# A two-helix minibinder on the surface of bacterioferritin

The binder covers a surface of bacterioferritin, an iron-storage protein, formed by two helices and an extended loop. The helices expose hydrophobic side chains bordered by acidic ones, while the loop offers both nonpolar groups and accessible backbone.

Target sequence: MKGNPELIDRLNYLLAGELTAISQYMVHAEMCEDWGYDRLSENFKKRSITEMHHAERLIERILFLEGTPIVSELNQFCIGSAVPQQVDNDHAMELQTVKDYNEAIVLAGKVLDYATRDVLEAILKDEDRHVDELEDLQDQIEQMSLQIFLSTQN

Starting binder: NDKYAEDFLELLIKTSKPIVEVIFEDDDDDDDEDKERKAKIALKVIKKLAKFFAKLLKKLIKKQ

Modelled complex:
């Protein structure tokens, strides 16, 4: 099916964000593993795997719309040097992602591609959950203190 | 295809370079042990990304 060119461009913009998120979560997961925070490492790793599924869904949709997936573009990485910075940087990235998906959902509706809108809404639900999870981590660090929180992450 | 092989290499370079740069940021006062640890982390991430990108590109070839 020949898709709307503006929508295809927006899907490729989202894809760059997904590839960035995959990479940033992997870096944070490996850093936490090196520090011995295995539970936190698994938390970031699971989130990275979810973003891999999002990238695959976006590529499948772009191909169905007879677009060309751009898999060679990235946004800037925001790697935290310590756990609170990692969580805060990931939270900021997810907030931007939620905004970007909401804007893409509006565009999909505007161009009358409700099947693409359905794909984007499913991904947005995952991104909302990621925001909630990261805010839970921020709250735990604040309420327990960093050192007590980290002692629970082995 | 040659196009997907070029995309794979380009993606791997575009992810590896910034990841290395960020991990090694402020390494002027790092000792050899710290530099080795940072190199191990960077290699683990690059290896995992390479595996994922290869899998992704296989799916693209198969669907065309």
């Amino acid at each position: 099916m020949k898709g709307n060119p503006e929508l295809i461009d927006r899907l490729n913009y989202l894809l760059a964000g997904e590839l960035t998120a995959i990479s940033q979560y992997m870096v944070h997961a490996e850093m936490c593993e090196d520090w011995g925070y295995d539970r936190l490492s698994e938390n970031f790793k699971k989130r990275s795997i979810t973003e891999m599924h999002h990238a695959e869904r976006l590529i499948e949709r772009i191909l169905f719309l007879e677009g060309t997936p751009i898999v060679s573009e990235l946004n800037q990485f925001c790697i935290g040097s310590a756990v609170p910075q990692q969580v805060d940087n990931d939270h900021a990235m997810e907030l931007q992602t939620v905004k970007d998906y909401n804007e893409a959902i509006v565009l999909a509706g505007k161009v009358l591609d409700y099947a693409t809108r359905d794909v984007l809404e499913a991904i947005l639900k995952d991104e909302d959950r990621h925001v909630d999870e990261l805010e839970d981590l921020q709250d735990q660090i604040e309420q327990m203190s960093l050192q007590i929180f980290l002692s629970t992450q082995n | 295809n040659d196009k997907y092989a070029e995309d794979f290499l380009e993606l791997l370079i575009k992810t590896s370079k910034p990841i290395v740069e960020v991990i090694f940021e402020d390494d002027d006062d790092d000792d050899d042990e710290d530099k080795e640890r940072k190199a191990k982390i960077a290699l683990k991430v690059i290896k995992k990304l390479a595996k994922f990108f290869a899998k992704l590109l296989k799916k693209l070839i198969k669907k065309q």

The binder's first helix follows the target loop from Val71 to Ile79, and its second lies along the target helices, reaching from Asp34 to Leu63. All structures and outcomes here are computed predictions, not measurements. Each step mutates the working design, the best binder so far, and mutations carry forward only where stated.

## 1. Binder positions 11 and 37

Leu11→Ala with Arg37→Ala is predicted to be tolerated. Alanine at 11 still touches target Val71 and Ser72, whereas alanine at 37 gives up the salt bridge to target Asp34. Neither long side chain appears essential.

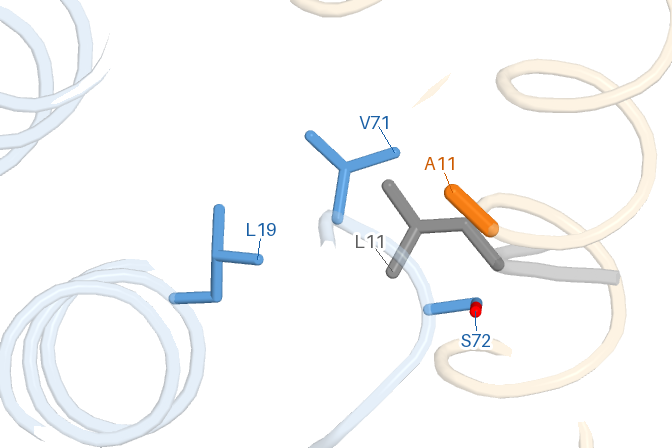
Leu11→Ala near target Leu19, Val71 and Ser72, with the old side chain gray, the new one orange and target residues blue. In every panel, a dashed line is a polar contact in that particular model; some don't hold up in repeat predictions, and the text doesn't count them.

## 2. Binder positions 11 and 49

With Leu11→Phe and Leu49→Phe, predicted binding is reduced. Residue 11 exchanges target Val71 and Ser72 for Leu19, while residue 49 stays against target Ser23 and Met26. Binder Ile23 and Leu60 lose their packing, suggesting that the added bulk disturbs how the helices sit.

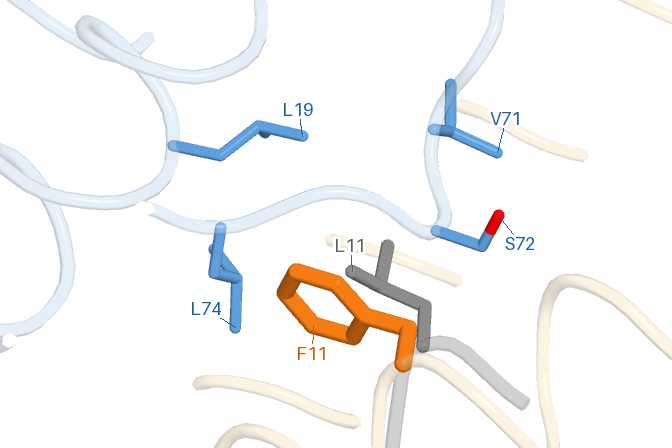
Leu11→Phe with target Leu19, Val71, Ser72 and Leu74.

## 3. Binder positions 15 and 48

Thr15→Ser and Lys48→Thr leave predicted binding unchanged. Residue 15 shifts from target Leu74 to Phe77. Residue 48 loses its salt bridge to target Glu30 but also escapes the like charge of target Lys45. New bridges from binder Lys44 to target Glu30 and Glu33 may compensate further.

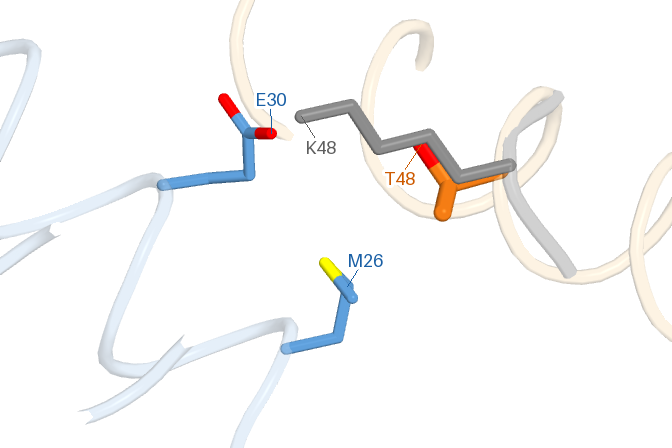
Lys48→Thr with target Met26 and Glu30.

## 4. Binder position 56

Leu56→Phe scores below the working design. The ring keeps leucine's contacts with target Glu56 and Ile59 and adds Ala55, so lost packing does not explain the result. A rigid aromatic group may simply fit this helix surface less well.

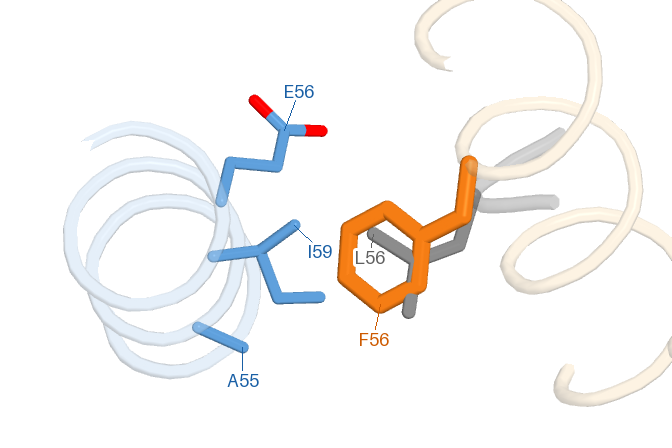
Leu56→Phe with target Ala55, Glu56 and Ile59.

## 5. Binder position 18

Pro18→Gln is predicted to be advantageous and is carried forward. Proline only rested against target Phe77; glutamine packs against Gln76 and Phe77 and hydrogen-bonds to the backbone of Asn75 and Phe77. Its amide plausibly satisfies exposed peptide groups in the loop, and removing proline may also steady the binder's helix.

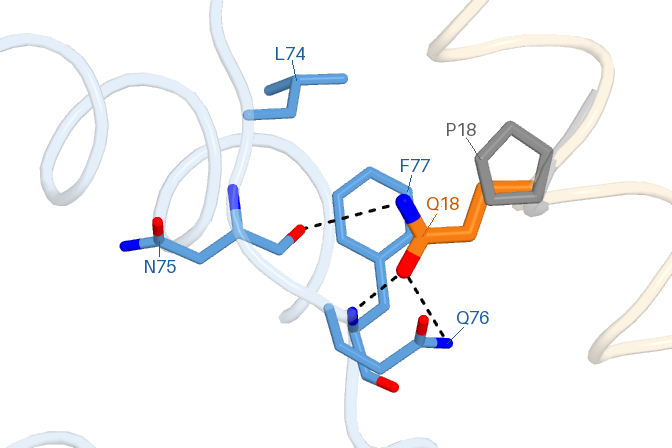
Pro18→Gln with target Leu74, Asn75, Gln76 and Phe77.

## 6. Binder positions 60 and 63

Leu60→Ile and Lys63→Leu together improve predicted binding, and both are kept. Residue 60, previously against target Ile59 alone, now also meets target Leu63. Binder residue 63 retains that same leucine as a partner and adds target Glu60. Better nonpolar coverage is a likely reason, although neither mutation is isolated.

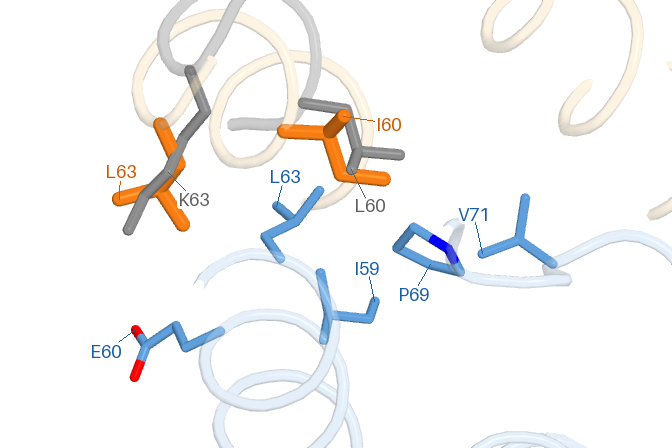
Leu60→Ile and Lys63→Leu with target Ile59, Glu60, Leu63, Pro69 and Val71.

## 7. Binder position 15

Thr15→Ser alone scores level with the working design. Threonine lies against target Leu74 and Phe77, which serine only grazes. The missing methyl group therefore seems to contribute little.

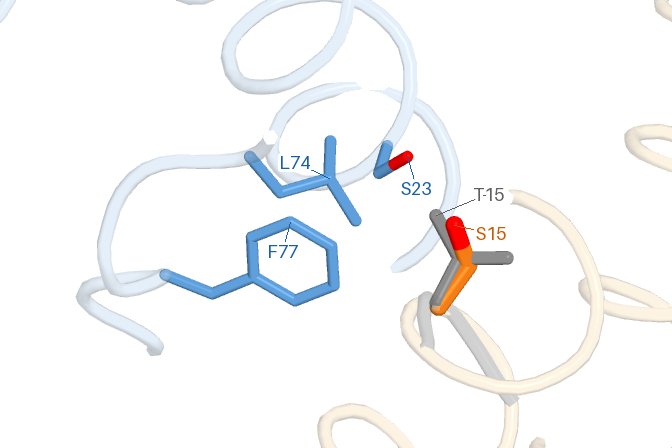
Thr15→Ser with target Ser23, Leu74 and Phe77.

## 8. Binder position 56

Leu56→Phe, repeated in the updated design, is predicted to be damaging. Beyond target Glu56 and Ile59, the ring reaches Leu19, Ile22 and Ala55. However, binder Phe8 and Ile41 lose packing contacts, and binder Lys55 loses its bridge to target Glu56. Accommodating the ring may compromise the fit elsewhere.

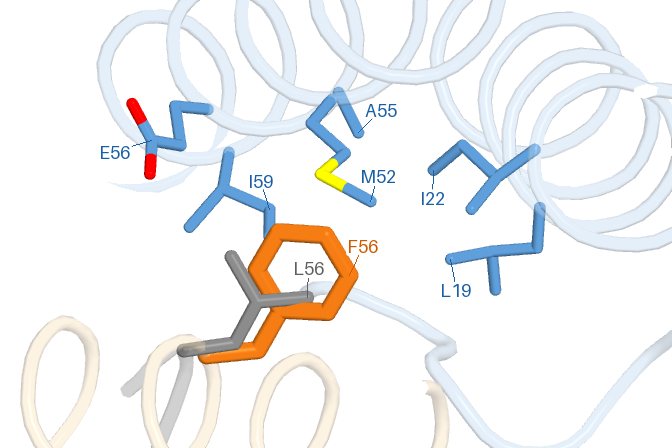
Leu56→Phe with target Leu19, Ile22, Met52, Ala55, Glu56 and Ile59.

## 9. Binder position 10

After Glu10→Asp, predicted binding is unchanged. The shorter acid keeps its charge but largely withdraws from target Ser72, which suggests that this contact is peripheral.

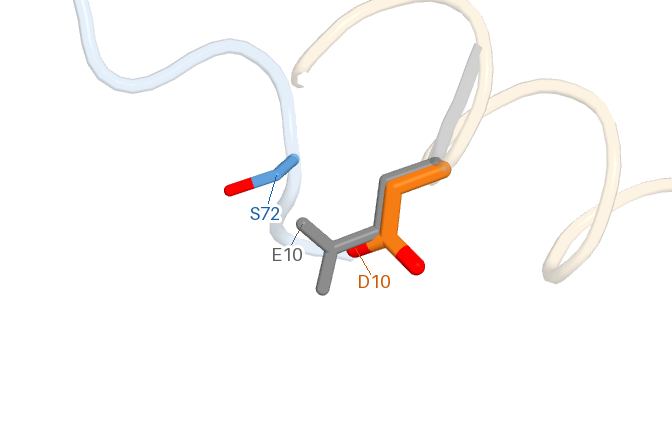
Glu10→Asp beside target Ser72.

## 10. Binder position 14

Lys14→His is predicted to be tolerated. Lysine's hydrogen bond to the backbone of target Ser72 gives way to a glancing contact with Leu74, and binder Gln18 loses its bond to target Asn75. Apparently not every hydrogen bond to the loop is needed.

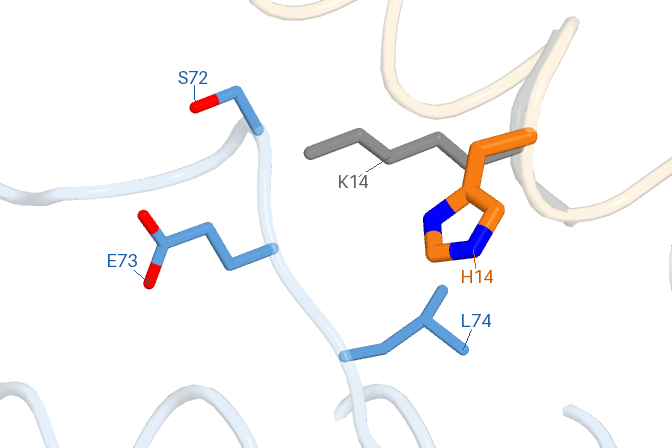
Lys14→His with target Ser72, Glu73 and Leu74.

## 11. Binder positions 7 and 53

Asp7→Met with Phe53→Tyr scores above the working design, and both mutations are adopted. Aspartate touched target Ser72, while methionine also covers Val71, a natural partner for a nonpolar chain. Residue 53 stays marginal, brushing target Ser23 instead of Leu19, and binder Lys14 regains a bridge to target Glu73. The individual contributions cannot be separated.

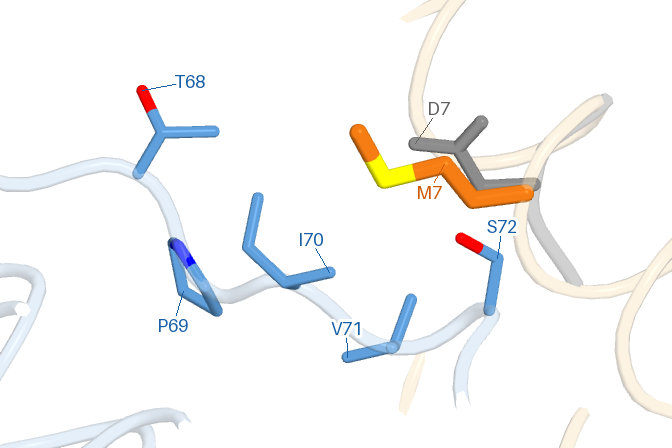
Asp7→Met beside the target loop from Thr68 to Ser72.

## 12. Binder positions 19 and 59

Ile19→Val and Lys59→Ala make no appreciable difference to predicted binding. Valine retreats from target Phe77, and alanine abandons salt bridges to target Glu56 and Glu60. Such bridges may be worth little where water competes, and new packing by binder Val22 on target Phe77 could offset the retreat.

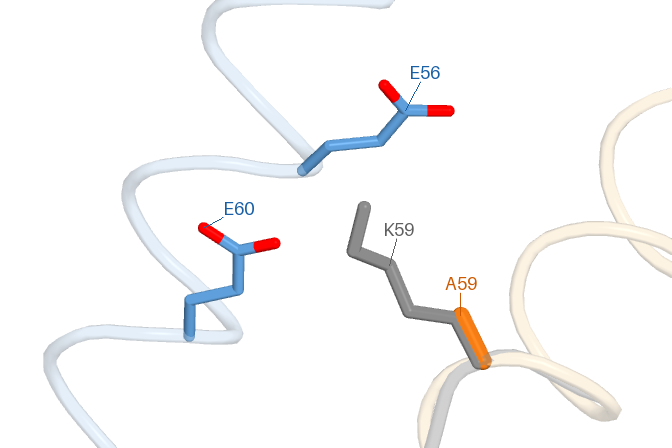
Lys59→Ala with target Glu56 and Glu60.

## 13. Binder positions 15 and 18

Thr15→Leu with Gln18→Asn reduces predicted binding. Leucine adds target Leu74 to the existing Phe77 contact. Asparagine, one methylene shorter than glutamine, still touches target Phe77 but loses the hydrogen bonds to Asn75, Gln76 and Phe77. Insufficient reach is a plausible cause, though the larger residue at 15 may share responsibility.

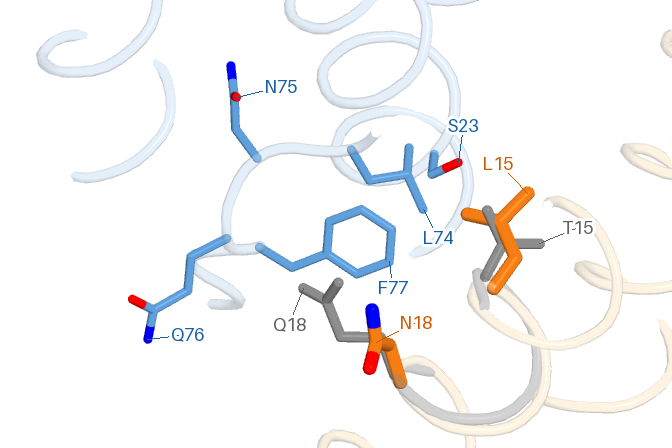
Gln18→Asn and Thr15→Leu with target Ser23 and Leu74 to Phe77.

## 14. Binder position 21

Glu21→Arg is predicted to be tolerated. Neither side chain makes lasting contact with the target, which probably explains why reversing the charge matters little. Binder Gln18 loses its hydrogen bond to target Gln76 without evident cost.

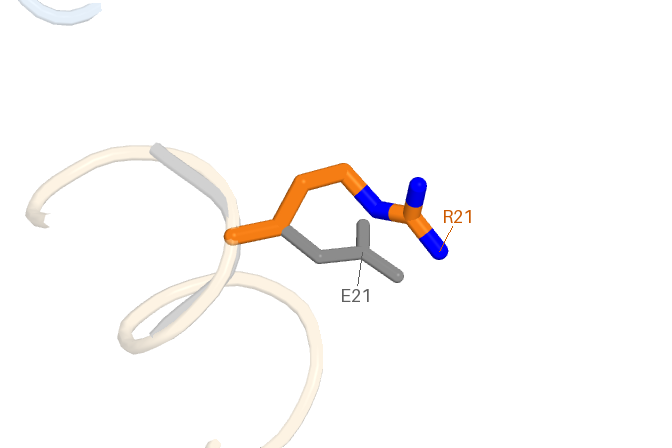
Glu21→Arg, with no target residue close enough to draw.

## 15. Binder positions 49 and 52

The pair Leu49→Phe and Phe52→Met scores below the working design. Both positions keep their target partners: Ser23 and Met26 for 49, Ile22 and Met52 for 52. Further along, binder Leu56 leaves target Ile59 and binder Ile60 leaves target Leu63. The resemblance to step 2 casts suspicion on phenylalanine at 49, but neither step isolates it.

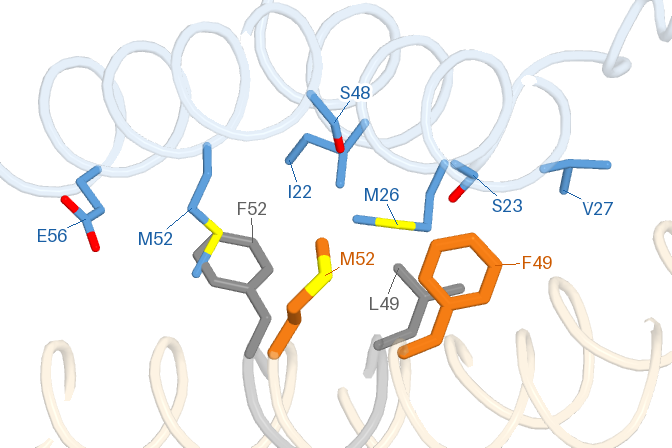
Leu49→Phe and Phe52→Met with target residues including Ile22, Ser23, Met26 and Met52.

## 16. Binder positions 8 and 41

With Phe8→Leu and Ile41→Phe, predicted binding is unchanged. Leucine preserves the contact with target Val71. The ring at 41 adds target Val27 and Glu30 to Met31 and Asp34, but binder Val45 loses target Val27 and binder Arg37 loses its salt bridge. These gains and losses may cancel.

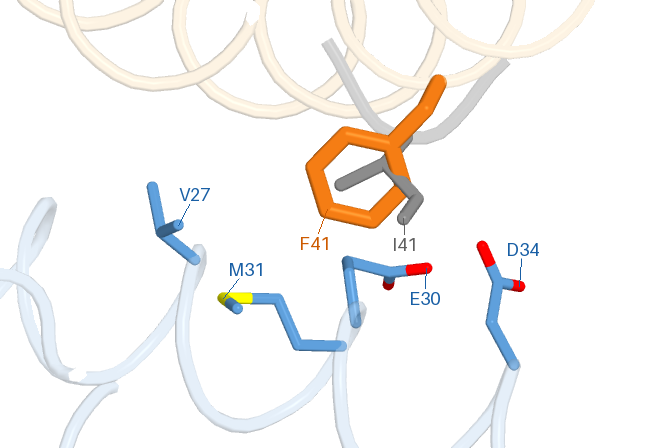
Ile41→Phe with target Val27, Glu30, Met31 and Asp34.

## 17. Binder positions 8 and 19

Phe8→Leu with Ile19→Leu scores about the same as the working design. Residue 8 again holds target Val71, while residue 19 switches from target Phe77 to Val27. One hydrophobic contact seemingly substitutes for another.

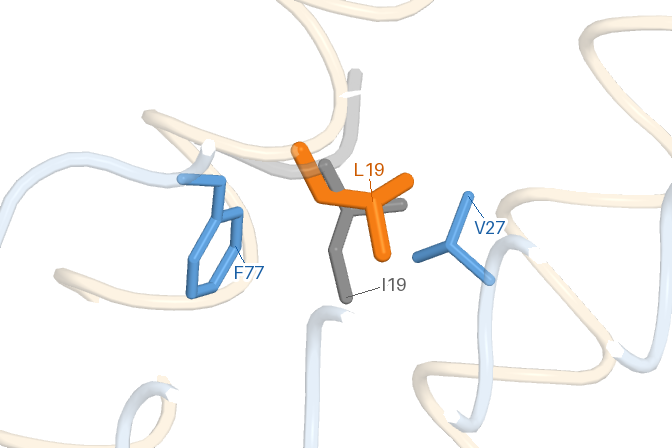
Ile19→Leu with target Val27 and Phe77.

## The resulting design and the target's preferences

The best design overall carries Asp7→Met, Pro18→Gln, Phe53→Tyr, Leu60→Ile and Lys63→Leu. It scores far above the starting binder, and its interface is predicted with confidence.

Final binder: NDKYAEMFLELLIKTSKQIVEVIFEDDDDDDDEDKERKAKIALKVIKKLAKFYAKLLKKIIKLQ

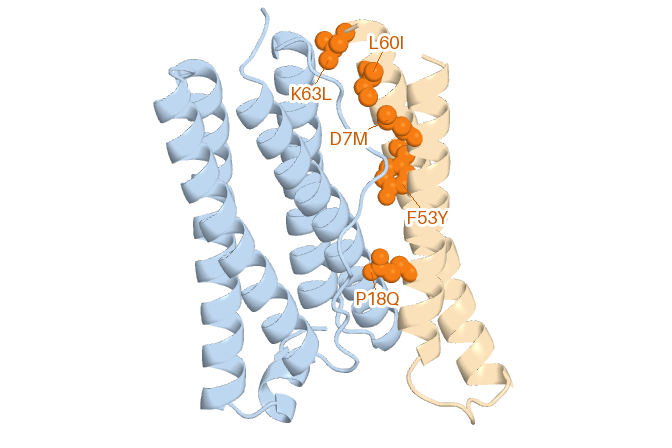
The final complex, with the target pale blue, the binder pale orange and side chains that differ from the start as orange spheres.

Along the target loop, the predictions favor glutamine at binder position 18, a polar side chain long enough to hydrogen-bond to the backbone around target Phe77. They also favor nonpolar coverage at the binder's ends: methionine at 7 over target Val71, tested only alongside tyrosine at 53, and the pair of isoleucine at 60 and leucine at 63 over target Ile59 and Leu63.

Against the target helices, the predictions favor retaining the binder's hydrophobic Leu49, Phe52 and Leu56. Phenylalanine at 56 is the clearest thing to avoid, despite its extra contacts. Phenylalanine at 49 is disfavored in both combinations tried, as is asparagine at 18 paired with leucine at 15. By contrast, the salt bridges from binder positions 37, 48 and 59 each appear dispensable, and positions 8, 19 and 41 accept other hydrophobic residues. In these models, the surface rewards well-fitted nonpolar side chains and a well-placed amide more than added bulk.